Q: Which surface of the target does this antibody Fv cover? The target is the addiction module antidote protein of Anaerobiospirillum thomasii.

Target sequence: MPWPTRPSIDFINIDEDCICLLNDALKTKDLKYVLTTLCVLARYKGMSKIAKESNTNRAHLYKILSENGNPSAKKLMQIMDVLGIELSATLKKHNNLKAI

Starting design: VH: DVQLQESGPSLVKPSQTLSLTCSVTGDSISSNQNSWIRKFPGNRLEYMGFVNYKGKIRYNPSLKSRISITRDTSKNQYYLDLNSVTTEDTATYYCANRNDAYWGQGTLVTVSA VL: DIVLTQSPATLSVTPGNSVSLSCRASQSVFQFLHWYQQKSHESPRLLIKYAKRLLSGIPSRFSGSGSGTDFTLSINSVETEDFGMYFCQQLFTSQPTFGGGTKLEIK

A: It covers a loop near the N-terminus, including D10, F11 and I12, and a helical surface bearing D17, L21, Y33 and T36. Binder residues are labelled HC or LC for heavy or light chain, numbered sequentially along each; unlabelled residues are the target's. All structures and binding outcomes here are computed, not measured.

Q: The first round is LC F32M, replacing a ring that rests against P7, I12 and L21. How does it affect binding?

A: Predicted binding erodes sharply, and no reliable pose emerges. Flexible methionine probably cannot replace a broad, rigid ring on this hydrophobic patch. The starting design remains the incumbent, the best so far, on which each round builds.

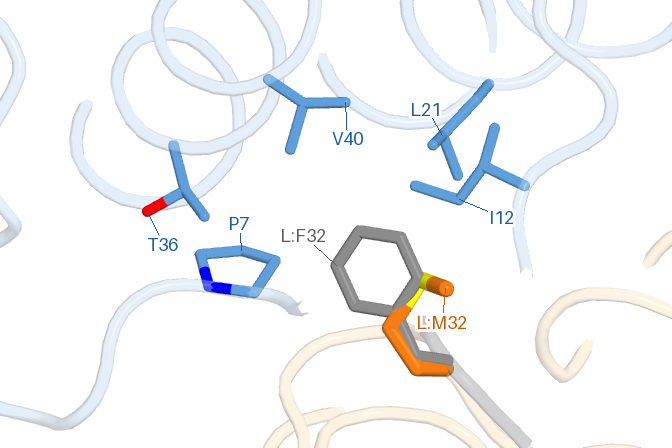
LC F32M near P7, I12 and L21, with the old side chain gray, the new one orange and target residues blue. Only one of the repeated predictions is pictured each time, with dashes for its possible hydrogen bonds; the text follows the consensus of the predictions, so the two can differ.

Q: LC T93 only grazes S8 and F11. Would binding get stronger with LC T93Y?

A: No, it is predicted to stay about the same. The tyrosine finds no steady partner, which may be why. Contacts shift elsewhere, but the incumbent stays.

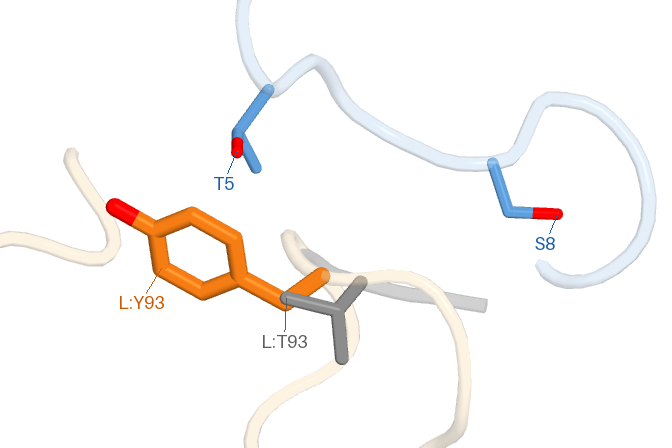
LC T93Y near T5 and S8.

Q: LC F30 lies against K32, Y33 and T36, and LC R53 against C20. Should we expect improvement from LC F30Y with LC R53M?

A: No, expect a decline. The tyrosine hydrogen-bonds to E67 but leaves T36, while the methionine keeps C20. Poorer packing or the lost positive charge could be responsible; the pair does not separate them.

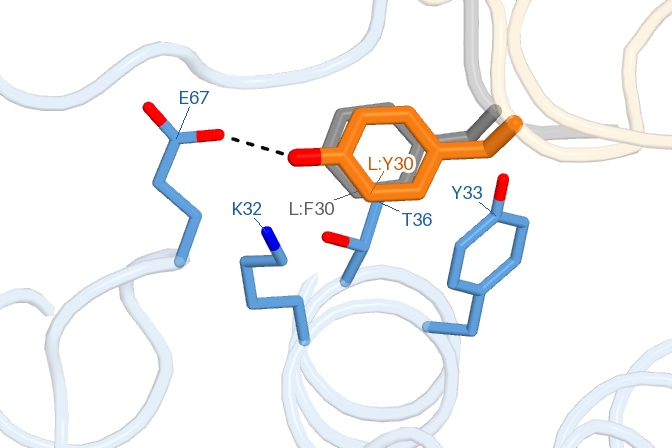
LC F30Y with K32, Y33, T36 and E67.

Q: How do LC R53H and LC T93Q, at the positions touching C20 and grazing S8 and F11, alter recognition?

A: Modelled recognition is essentially unchanged, so neither is kept. The histidine retains C20 and hydrogen-bonds to D24, and the glutamine reaches T5. These added contacts bring no evident net benefit.

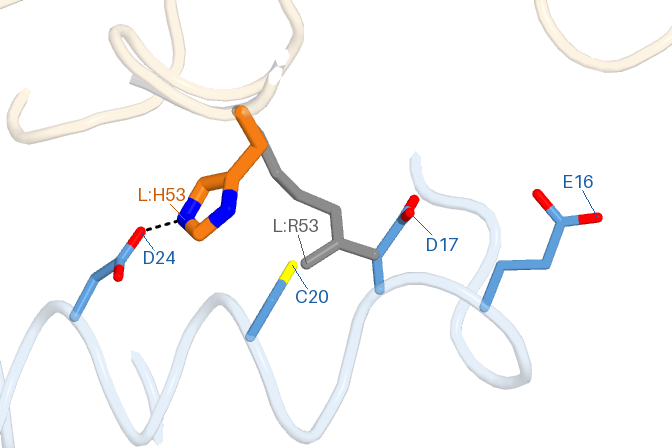
LC R53H near C20 and D24.

Q: LC Y50 covers I12, D17 and L21 and hydrogen-bonds to D17. LC F92 meets P7 and makes a backbone hydrogen bond with S8. True or false: LC Y50I with LC F92T weakens binding.

A: True, it is predicted to become far weaker, with no dependable placement on the target. Short, branched side chains probably cannot span what the rings cover, though either change could dominate.

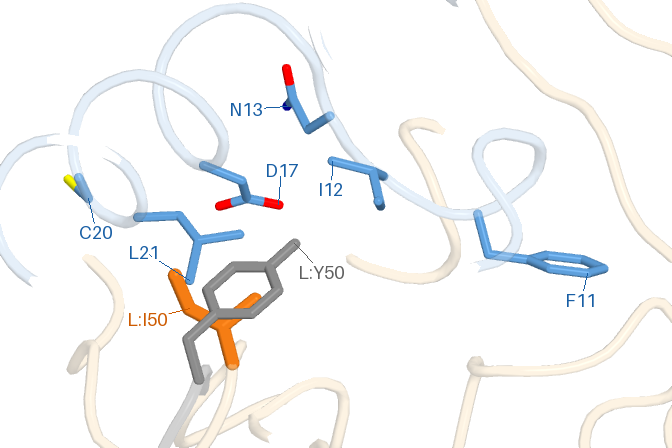
LC Y50I near I12, D17 and L21.

Q: HC N99 skims D10 through N13, and LC F30 sits on K32, Y33 and T36. Is binding worse or better with HC N99Y and LC F30L?

A: Better, by prediction, and both enter the incumbent. The tyrosine settles against F11, I12 and N13; the leucine keeps Y33 and T36 but loses K32. Fuller coverage of the loop is a plausible cause, although neither change is isolated.

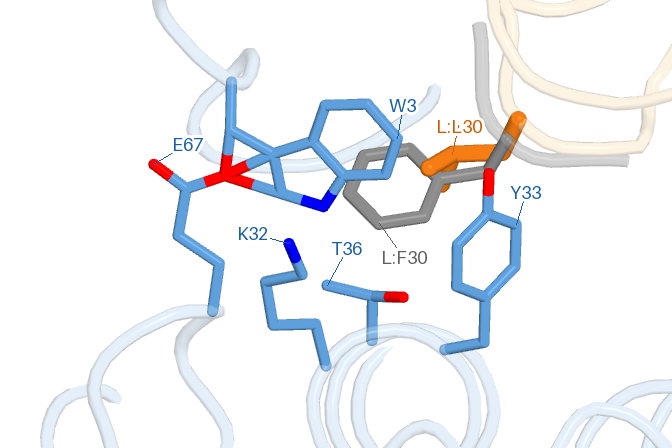
LC F30L with K32, Y33 and T36.

Q: LC L30 now touches Y33 and T36. Briefly, what does LC L30G do to binding?

A: It erodes computed binding. Glycine hardly reaches Y33 and loses T36, suggesting that this helix needs a side chain to lean on.

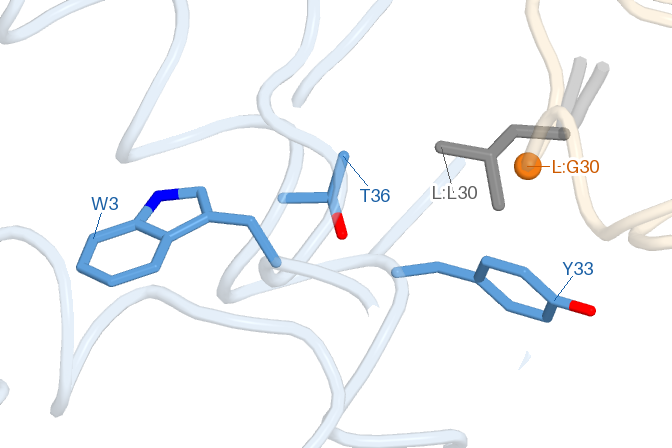
LC L30G near Y33 and T36.

Q: HC Y99 lies along F11, I12 and N13. Would HC Y99F strengthen binding?

A: No, predicted binding stays about level, and tyrosine is retained. Phenylalanine meets the same residues, so the ring seems to matter more than the hydroxyl.

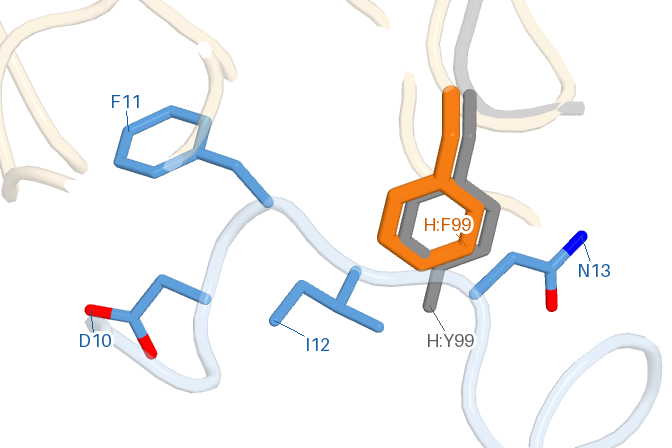
HC Y99F with F11, I12 and N13.

Q: HC K56 forms a salt bridge with D10, as does framework residue LC K49 with D17. Should HC K56R plus LC K49H improve the binder?

A: No, a decline is expected. Arginine preserves the D10 bridge, but histidine scarcely contacts D17, and LC Q31 loses a hydrogen bond to T37. Mostly neutral histidine is the likelier culprit, though it is not tested alone.

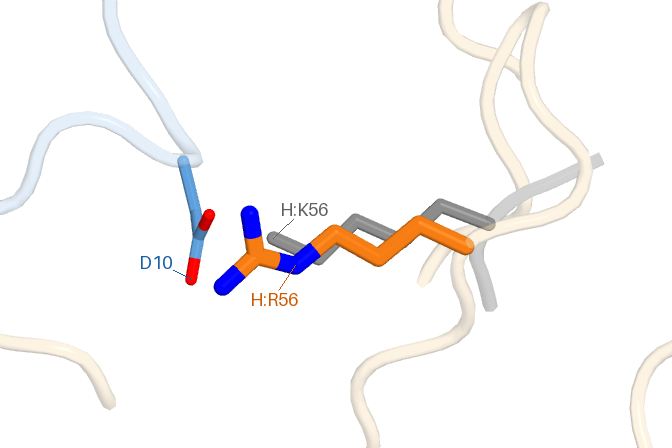
HC K56R beside D10.

Q: In the incumbent, LC F92 contacts P4, R6 and P7 and bonds to the S8 backbone, while LC P96 touches F11. How do LC F92L and LC P96H alter recognition?

A: Predicted recognition worsens greatly, leaving no trustworthy pose. Leucine may cover too little of the loop, or histidine may crowd F11.

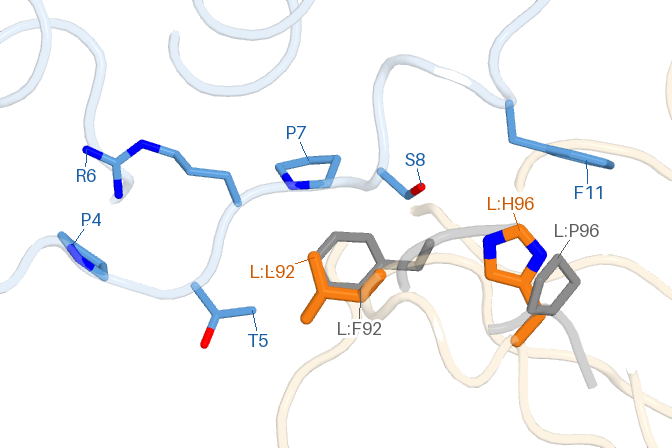
LC F92L and LC P96H near P4, R6, P7, S8 and F11.

Q: HC Y99 lines F11 through N13, and LC Y50 spans I12, D17 and L21. True or false: HC Y99V with LC Y50D makes a weaker binder.

A: True, far weaker in the prediction, which finds no convincing arrangement. Both rings around I12 disappear, and the aspartate may also repel D17.

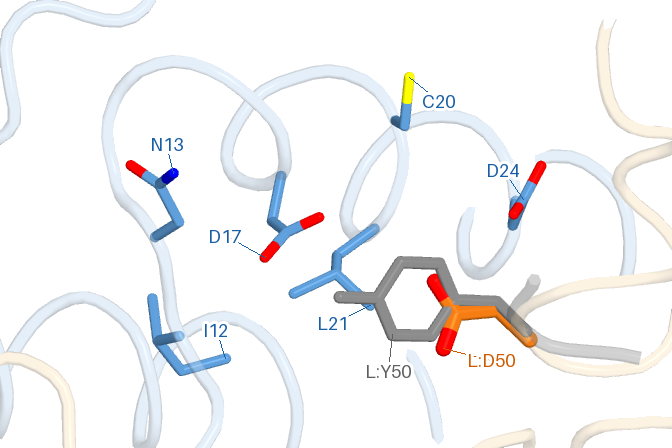
LC Y50D near I12, D17 and L21.

Q: LC L30 meets Y33 and T36, and LC Y50 still holds I12, D17 and L21. Worse or better with LC L30Q and LC Y50Q?

A: Much worse, as modelled. LC Q30 keeps only T36, LC Q50 keeps only L21, and LC S67 loses its hydrogen bond to Y33. Polar, flexible glutamines seem poorly suited to these largely hydrophobic patches.

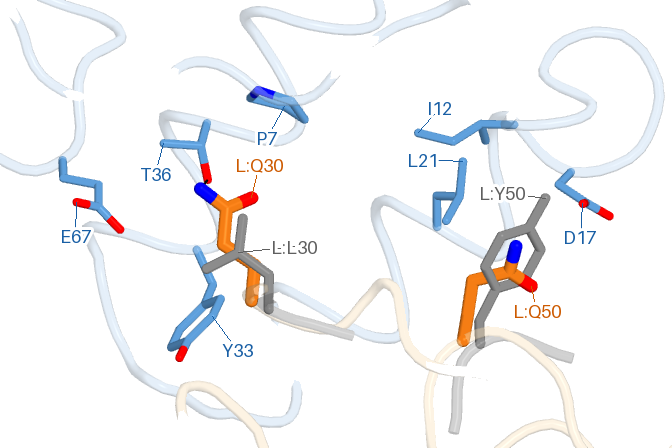
LC L30Q and LC Y50Q with I12, D17, L21, Y33 and T36.

Q: What does HC Y99R do, replacing the ring against F11, I12 and N13?

A: It erodes predicted binding severely. Arginine hydrogen-bonds to the D10 backbone and touches N13, but gives up F11 and I12; LC hydrogen bonds to Y33 and T37 also go. A new polar bond apparently cannot repay the lost hydrophobic packing.

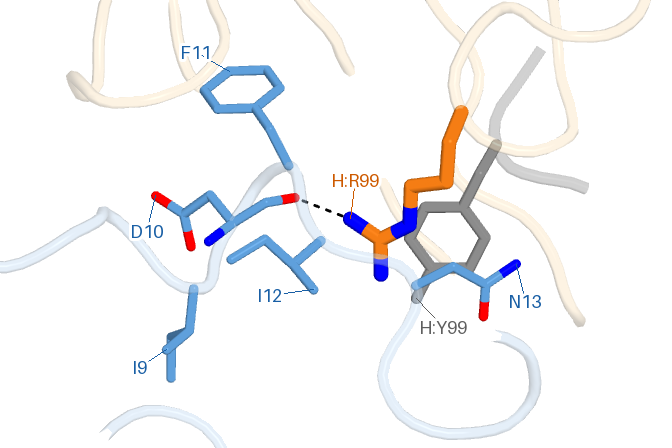
HC Y99R with D10, F11, I12 and N13.

Q: LC L91 presses against F11. Would binding get stronger with LC L91I?

A: Yes, it is predicted to strengthen, and the change joins the incumbent. Isoleucine also contacts F11, while LC Q31 loses its bond to T37. The contacts do not explain the gain; the different branching may simply fit better.

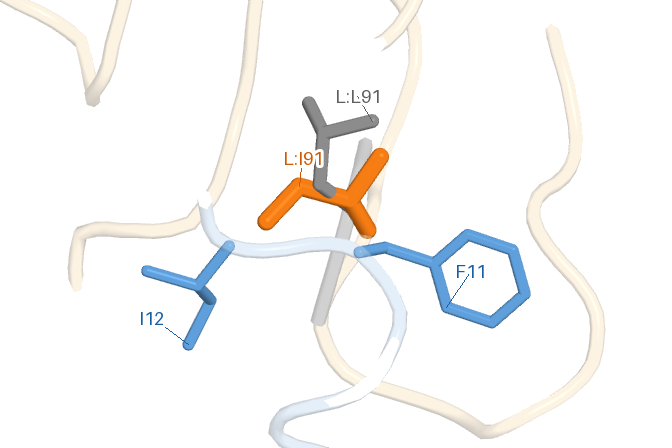
LC L91I near F11 and I12.

Q: LC L30 rests on Y33 and T36, and LC K49 pairs with D17. Should we expect improvement from LC L30K with LC K49S?

A: No, expect a steep decline, with no reliable binding mode. Serine cannot form the salt bridge, and lysine brings charge to a packing site; either could contribute.

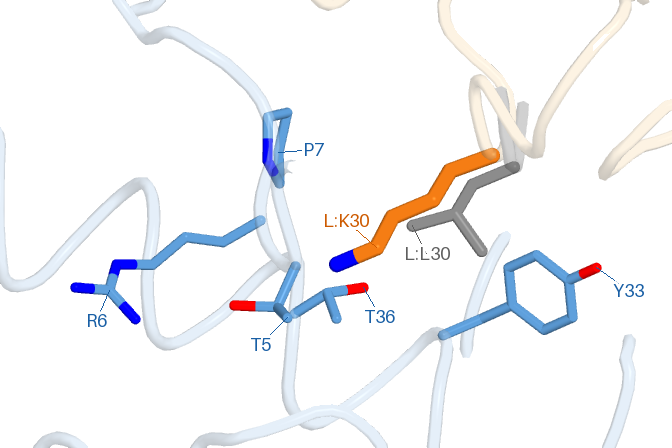
LC L30K laid onto the earlier design's pose, near P7, Y33 and T36.

Q: HC D100 has no steady target contact, while LC L30 touches Y33 and T36. How do HC D100F and LC L30F alter recognition?

A: Computed recognition improves, and both are carried forward. HC F100 reaches F11, and the restored LC F30 contacts K32, Y33, T36 and E67. HC Q33 also regains F11 and LC Q31 shifts from Y33 to L21, though some LC contacts with P4 and P7 go. Enclosing F11 more fully may help, as may the wider helix coverage.

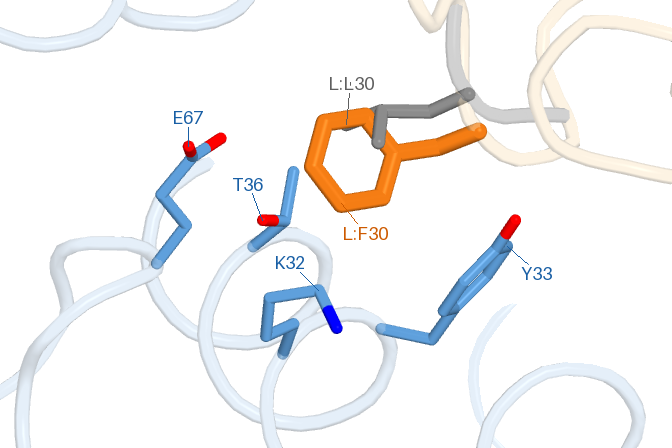
LC L30F with K32, Y33, T36 and E67.

Q: HC Y99 covers F11 through N13, and LC R53 now touches C20 and forms a salt bridge with D24. True or false: HC Y99V with LC R53W weakens binding.

A: True, and the predicted loss is large. Tryptophan spreads over D17, C20, L21 and D24, hydrogen-bonding to D24, but valine keeps only F11, and HC R98 loses its bridge to E16. Lost loop coverage and charge pairing probably outweigh the added packing.

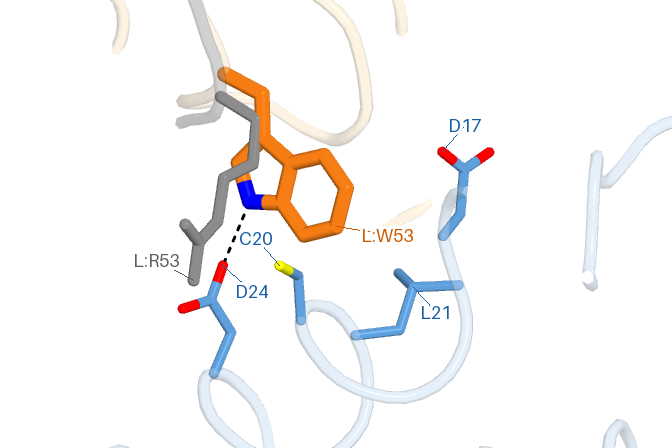
LC R53W with D17, C20, L21 and D24.

Q: Given that salt bridge between HC R98 and E16, is binding worse or better with HC R98N?

A: Most likely neither, by prediction, so arginine stays. Asparagine loses the bridge and merely brushes N13, suggesting that this charge pair contributes little.

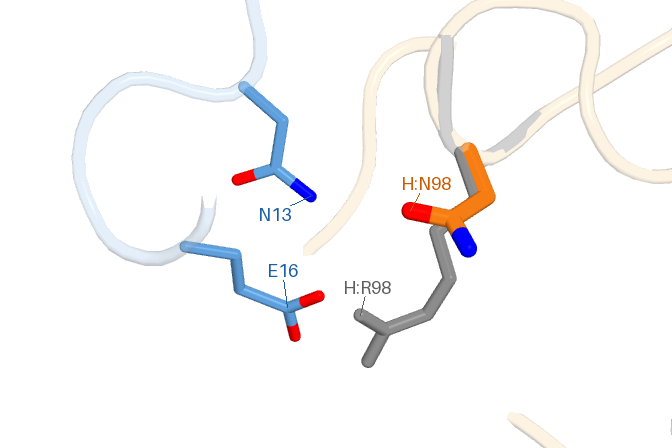
HC R98N near N13 and E16.

Q: Which design comes out best overall?

A: The incumbent from round sixteen, predicted to bind far better than the start, with a confidently modelled interface. It carries HC N99Y, HC D100F and LC L91I, with LC F30 restored.

Final design: VH: DVQLQESGPSLVKPSQTLSLTCSVTGDSISSNQNSWIRKFPGNRLEYMGFVNYKGKIRYNPSLKSRISITRDTSKNQYYLDLNSVTTEDTATYYCANRYFAYWGQGTLVTVSA VL: DIVLTQSPATLSVTPGNSVSLSCRASQSVFQFLHWYQQKSHESPRLLIKYAKRLLSGIPSRFSGSGSGTDFTLSINSVETEDFGMYFCQQIFTSQPTFGGGTKLEIK

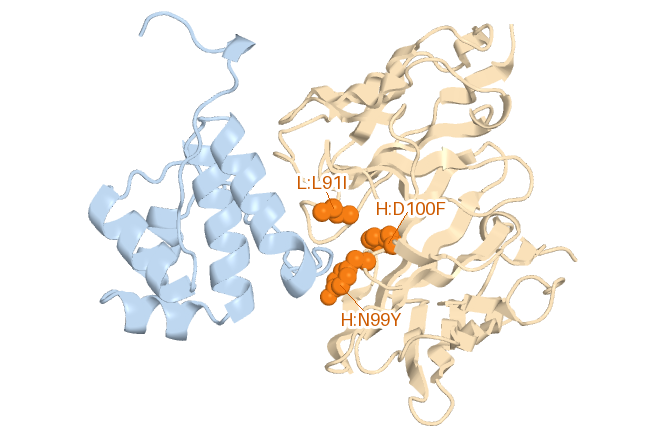
The whole final complex, target pale blue and binder pale orange, with side chains that differ from the start as orange spheres.

Q: What does this target want from a binder?

A: The predictions favor a hydrophobic enclosure for F11 and I12: tyrosine or phenylalanine at HC 99, isoleucine at LC 91 and possibly phenylalanine at HC 100, alongside HC Y47, HC F50 and LC P96. They favor rings at LC 32 and LC 50 against I12 and L21, and leucine or phenylalanine at LC 30 against Y33 and T36. LC F92 on the loop and the salt bridges from LC K49 to D17 and HC K56 to D10 look worth keeping, though these positions, like LC 50 and LC 96, vary only in paired changes.

The predictions disfavor trading the central rings for smaller, flexible or charged side chains, stripping LC 30 to glycine, or removing the positive charge facing D17. Extra contacts around LC 53 and LC 93 show no clear benefit.